# Binder design against an RNase A-like domain-containing protein

The target was an RNase A-like domain-containing protein from Geobacillus stearothermophilus.

Target sequence: MAKHVAQTDNDLIKRANGKEKSDATSYTNKNTAISVIDKTIKQNAEDIANWLLNTDIDTKTLLYTSKESIGKGVYRGEKNVHRDIRQAVTVLKRDPSAKEGFIILTSFPVLKWRGK

Starting binder: DLEEVLKNILIEIVEQFANGKKVSIEELVKRLRKLNFSKRIRRRIRNFLKVIVRLVRLFLRADGGDFSDEELRRLLRIVRRLLVKFLNKIKRQ

This is the structural model for those sequences.
């Protein structure tokens, strides 16, 4: 989570061109991340309940699309910063000890969602 | 009748949360003991109720502890659909 919140342009460029060779994104700030995660869970609440009740799959990936910008990012291998990202992914992991039955494994804005 | 009992329990869960009260899954499960279900069926009902309580709690957190009438109706529709799916699975057993 920390690497996806309030990161500078240089942080993102460095990550996008680092050894993992992956896109690098960041929510604008912590309040934006919390709001997006809450809205993602609420919007997908029925799917989450079905996932918990009717499957044994360990993780669940949720997409949220915002009407407003939620962050910025850099495509892997590039240096241009895209400042108007409106989609986010949140990954849940089963945790029977957690109050909700799951924890937030990760959440981050996405430059291009492939839905697979 | 299991469907009617569960409908009333689900409405109660939503109402207790809307009034700022805590919900005890153990007390809800105790009420089901008198309905002569198998141990397997009671376990599945318990798990279902746990998920419903968790769902309602998430709705309250997202709305800042207040339910608008619109959000309450939306939550009840979701809970109703989950109940139908659950009952269909029980019937196939």
């Amino acid at each position: 989570m920390a690497k996806h919140v309030a990161q500078t342009d240089n942080d993102l460029i460095k990550r996008a061109n680092g050894k993992e060779k992956s896109d690098a994104t960041s929510y604008t700030n912590k309040n934006t991340a919390i709001s997006v995660i809450d809205k993602t869970i609420k919007q997908n609440a029925e799917d989450i309940a079905n996932w918990l009740l009717n499957t044994d799959i360990d993780t669940k990936t949720l997409l949220y699309t915002s009407k407003e910008s939620i962050g910025k990012g850099v495509y892997r291998g590039e240096k241009n910063v895209h400042r108007d990202i409106r989609q986010a992914v949140t990954v849940l992991k089963r945790d029977p000890s957690a109050k909700e039955g799951f924890i937030i494994l990760t959440s981050f804005p996405v430059l291009k969602w492939r839905g697979k | 009748d299991l469907e009617e009992v569960l409908k009333n329990i689900l409405i109660e869960i939503v109402e207790q949360f809307a009034n700022g009260k805590k919900v005890s899954i153990e007390e809800l499960v105790k009420r089901l003991r008198k309905l002569n279900f198998s141990k397997r069926i009671r376990r599945r009902i318990r798990n279902f109720l746990k998920v419903i309580v968790r769902l309602v709690r998430l709705f309250l957190r997202a709305d800042g502890g207040d339910f608008s009438d619109e959000e309450l109706r939306r939550l009840l529709r979701i809970v109703r659909r989950l109940l139908v799916k659950f009952l269909n699975k029980i019937k196939r057993q």

All structures and binding effects described here were inferred by computation, not measured.

## Binder helices 3 and 1

The first mutant changed F to Q at position 59, in binder helix 3, where the ring had rested against target K42 and A45. It scored level with the starting design, which remained the reference. Q59 kept K42 but lost A45, and binder L58 lost touch with target I41. An aromatic ring seemed dispensable here.

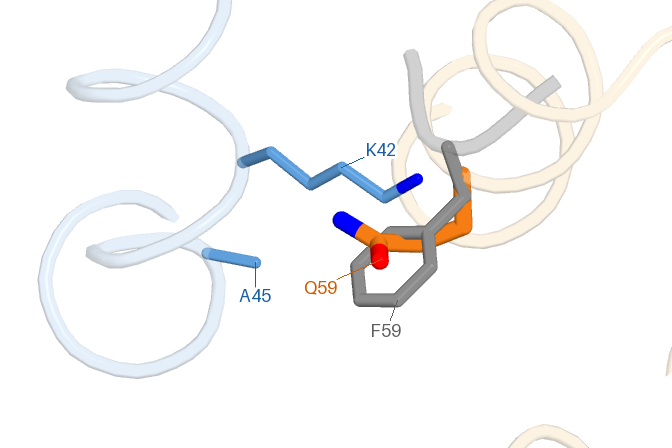
F to Q at position 59, with the old side chain in gray, the new one in orange, and target K42 and A45 in blue. Each close-up shows one of several predicted models, with close polar atoms joined by dashes; only those that persist from model to model count as bonds in the text.

In helix 1, Q to K at position 16 replaced a residue that had no stable contact with the target. The mutant scored about the same as the reference and was set aside. K16 made no lasting contact either, so the added charge was probably too remote to matter.

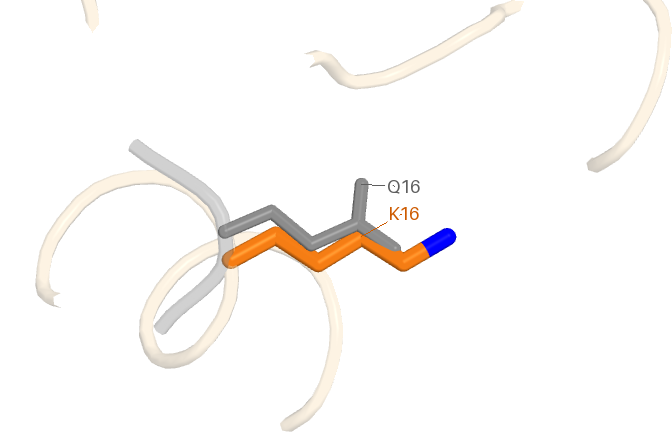
Q to K at position 16, with no target residue near enough to be drawn.

Back in helix 3, L to I at position 58 altered a side chain lying against target I41, E100 and F102. This mutant scored above the reference and took its place. I58 kept the hydrophobic I41 and F102 and gave up E100. Binder R61 now reached target E100, binder R74 gained a hydrogen bond to the backbone of target Q43, and binder R54 let go of target K99. Isoleucine branches closer to the backbone than leucine and may have fitted the hydrophobic patch better, although the shifts around it could also have contributed.

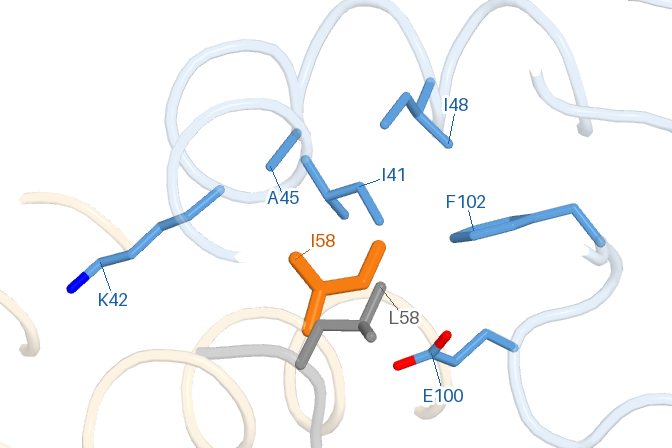
L to I at position 58, among target residues including I41, E100 and F102.

## The face along target A45 to L53

With I58 carried forward, the next swap was L to K at position 55, a helix 3 residue that sat against target A45. The mutant scored far below the reference, and no reliable bound arrangement was predicted. Alanine offers only a methyl group, so a lysine there probably faced burial of its charge without a partner.

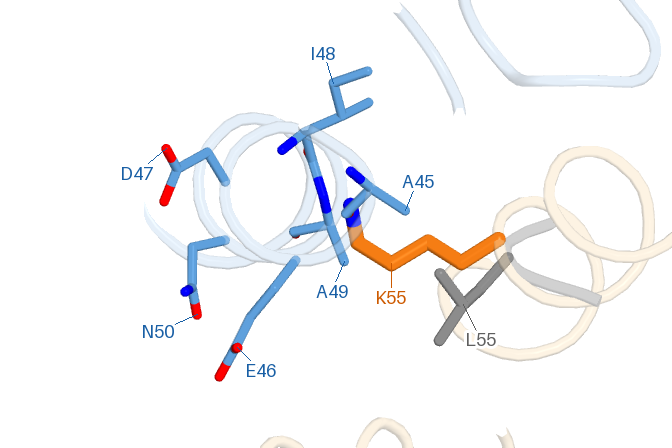
L to K at position 55, laid onto the earlier design's pose beside target A45 through N50.

Binder I78, in helix 4, leaned on target E46 before the swap of I to R at position 78. The result fell far below the reference. The binder could not be placed with confidence, leaving no new contacts to interpret. Arginine can pair with glutamate, but this site may have needed compact nonpolar packing against the carbon portion of E46.

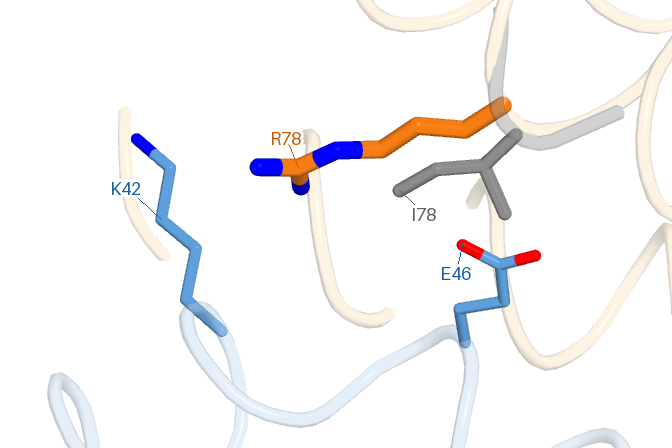
I to R at position 78, shown with target K42 and E46.

One turn along helix 4, L to P at position 82 replaced a side chain that touched target A49. This mutant scored far below the reference, and its position on the target was uncertain. Proline lacks the backbone hydrogen that a helix uses for bonding, so it probably distorted helix 4 as well as removing the leucine's packing.

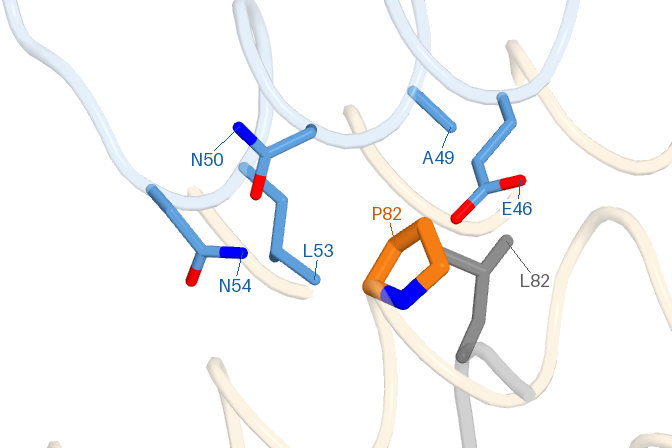
L to P at position 82, near target E46, A49, N50, L53 and N54.

Another mutant changed L to A at position 55, the leucine facing target A45. It came in far below the reference, with no dependable model of the complex. Since alanine is uncharged and suits helices, buried charge could not account for both results at this position. Together they suggested a need for leucine's nonpolar bulk.

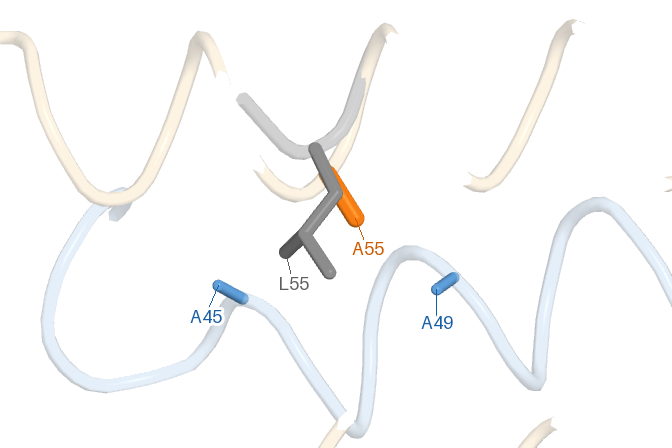
L to A at position 55, opposite target A45 and A49.

Earlier in helix 3, F to I at position 48 exchanged a ring that lay on target L53. The mutant scored on a par with the reference and was not kept. Binder I48 only grazed L53, while binder L55 gained contact with target A49. Either the ring contributed little or the new packing made up for it.

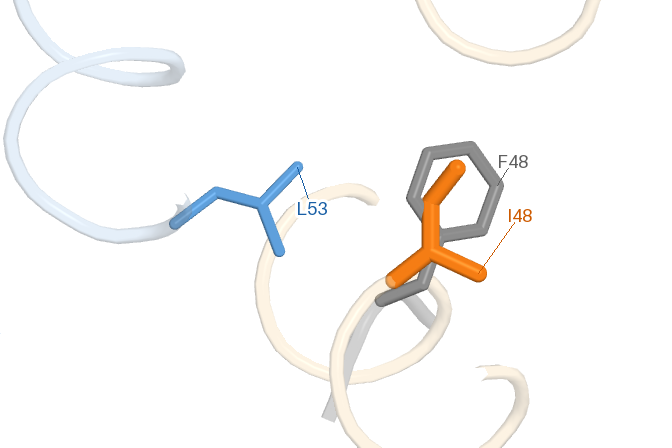
F to I at position 48, next to target L53.

## The target's K99 loop and K42 helix

The swap of R to Q at position 54, in helix 3, changed a residue that lay against E100 and G101 in a target loop. It scored far above the reference, and this mutant, carrying I58 and Q54, became the new reference. Q54 still touched E100. Elsewhere, binder I58 reached target I48, binder R61 moved from target E100 to I41, and the backbone of binder F59 formed a hydrogen bond with target K42, though binder L82 lost target A49. Removing a positive charge near target K99 may have let helix 3 settle more favorably.

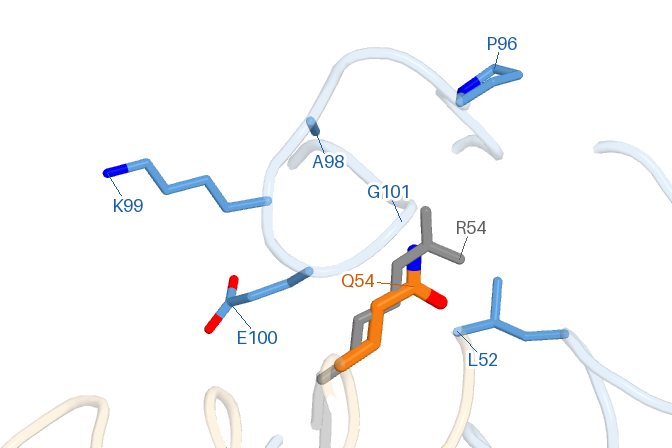
R to Q at position 54, with target L52, P96 and A98 through G101.

In helix 4, E to D at position 71 shortened a side chain that formed a salt bridge with target K42. The mutant scored neither clearly above nor below the reference, so E71 stayed. D71 preserved the bridge, although the backbone hydrogen bond from binder F59 to target K42 disappeared. Either acid appeared able to serve that lysine.

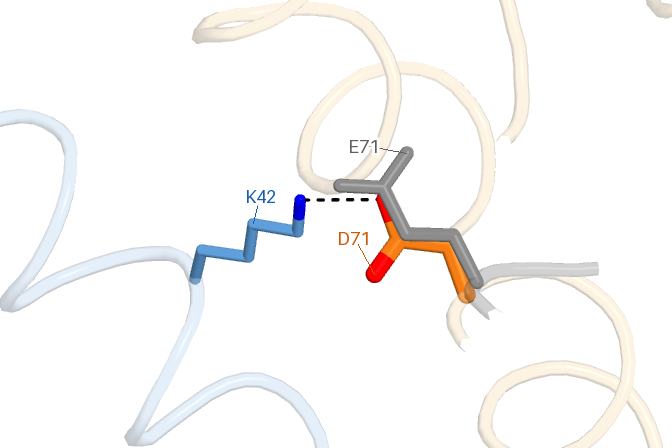
E to D at position 71, beside target K42.

Binder R74, also in helix 4, formed hydrogen bonds to the backbone of target K42 and Q43. Swapping R to P at position 74 put the mutant far below the reference. P74 had no persistent target contact, binder I58 lost target I48, and binder F59 lost both its hydrogen bond to target K42 and its packing on A45. The missing arginine bonds and a disturbed helix were both plausible causes, and this swap could not separate them.

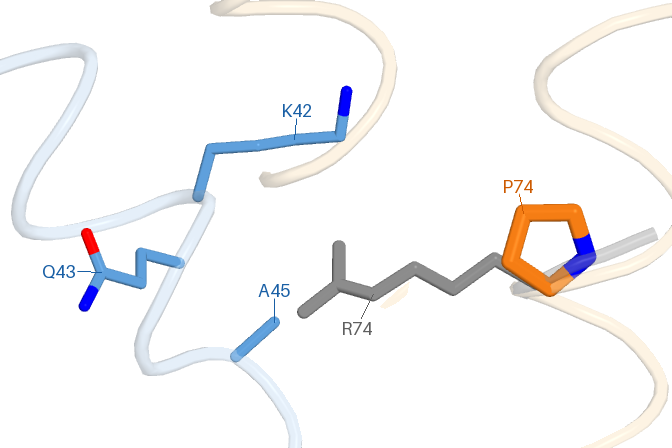
R to P at position 74, with target K42, Q43 and A45.

Next came Q to Y at position 54, replacing the glutamine that touched target E100. The mutant scored roughly level with the reference, and Q54 was retained. Y54 spread across target K99, E100 and G101 and formed a hydrogen bond to the backbone of P96, while binder I58 regained target E100. These extra contacts brought no clear predicted benefit. Glutamine and tyrosine are both neutral, which fitted the idea that losing arginine's charge was what had helped.

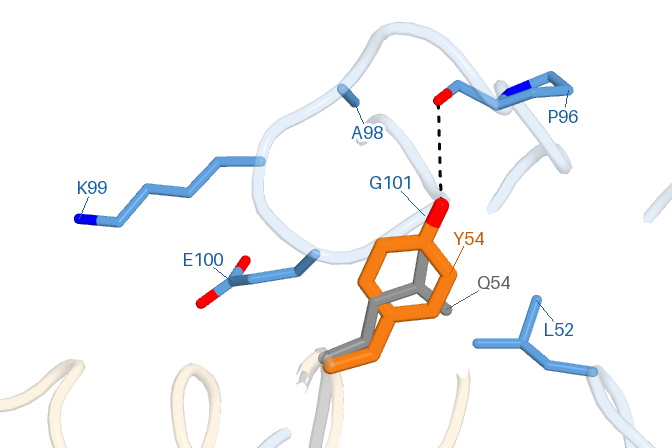
Q to Y at position 54, near target L52, P96 and A98 through G101.

The swap of I to R at position 78 was then made on the reference containing Q54, where the isoleucine still rested on target E46. It scored far below that reference and again yielded no trustworthy placement. The same outcome in two backgrounds strengthened the inference that nonpolar packing mattered more here than a possible charge pair.

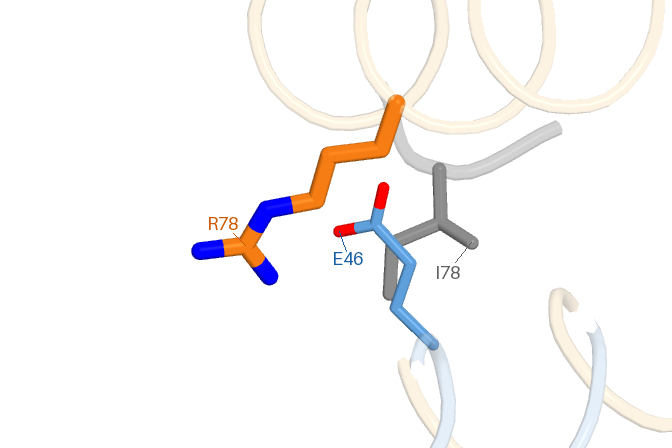
I to R at position 78, facing target E46.

## Around target D38, K99 and L53

In the binder loop after helix 3, A to L at position 62 enlarged a residue that touched target D38. The mutant scored even with the reference and was not carried forward. L62 reached target D38, I41 and K42. Binder I58 and R61 picked up target E100, and binder L82 regained target A49. However, I58 lost target I41 and I48, and binder F59 lost its backbone bond to target K42. The leucine seemed to compete with I58 for the same surface, so gains and losses may have cancelled.

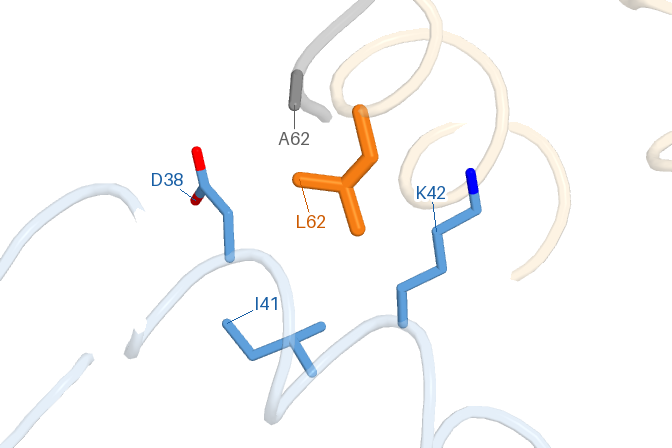
A to L at position 62, alongside target D38, I41 and K42.

In helix 3, R to N at position 57 replaced an arginine that lay against target K99 and formed a hydrogen bond to its backbone. Scoring above the reference, this mutant replaced it. N57 preserved both interactions, and binder I58 gained contact with target E100. The likely benefit was keeping the hydrogen bond without holding a positive charge beside a lysine.

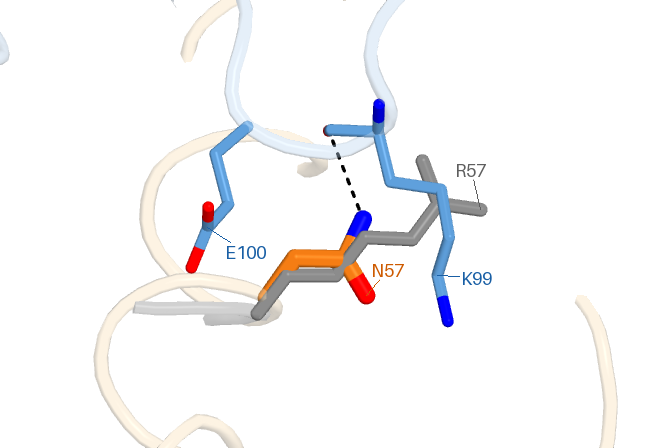
R to N at position 57, with target K99 and E100.

With N57 in place, N to H at position 47 changed a helix 3 residue that only brushed target L53. The mutant scored much the same as the reference and was not adopted. H47 lay against L53 and formed hydrogen bonds to the backbone of target L52 and L53, and binder Q54 also reached L52. The added contacts did not explain the unchanged outcome.

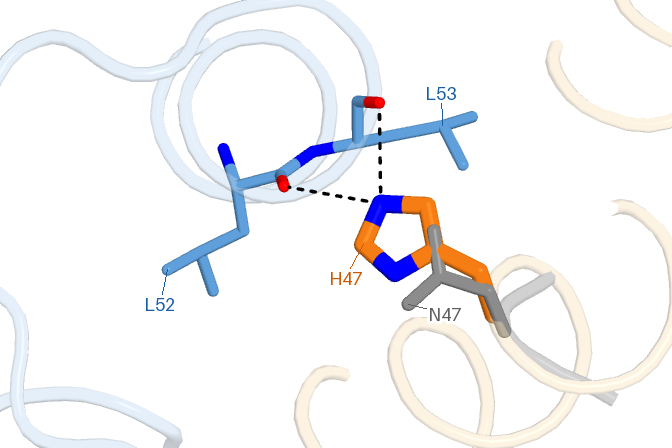
N to H at position 47, beside target L52 and L53.

## The whole interface

The best design combined L to I at position 58, R to Q at position 54 and R to N at position 57. It scored far above the starting design, and its interface was predicted with confidence.

Final binder: DLEEVLKNILIEIVEQFANGKKVSIEELVKRLRKLNFSKRIRRRIRNFLKVIVQLVNIFLRADGGDFSDEELRRLLRIVRRLLVKFLNKIKRQ

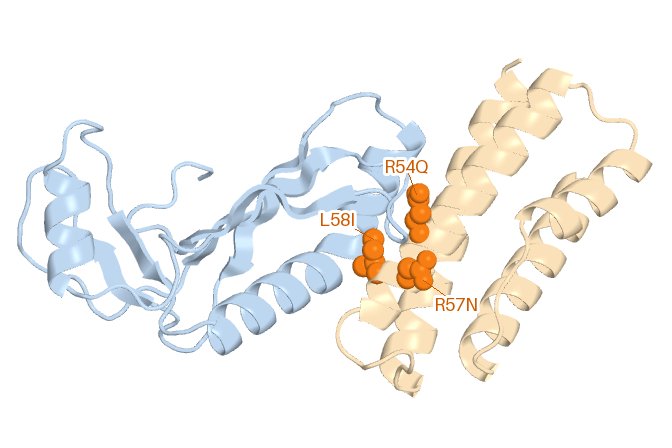
The final complex, with the target in pale blue, the binder in pale orange, and the side chains that differ from the start as orange spheres.

The predictions favored a nonpolar core on binder helices 3 and 4: leucine at 55 against target A45, isoleucine at 58 against target I41, I48 and F102, and isoleucine at 78 along target E46. Beside the target's K99 loop they preferred neutral side chains to arginine, with glutamine or tyrosine at 54 and asparagine at 57.

The best model also kept binder R74 bonded to the target backbone and binder L82 on target A49, though each was compared only with proline. Its salt bridges joined binder D63 and E71 to target K42, binder R61 to target D38 and E100, and binder R81 to target E46. Of these, only position 71 was varied, and either acid served.

Binder positions 47, 48, 59 and 62 tolerated the swaps tried, and extra contacts alone did not ensure better predicted binding. The predictions argued strongly against lysine or alanine at 55, arginine at 78, and proline at 74 or 82.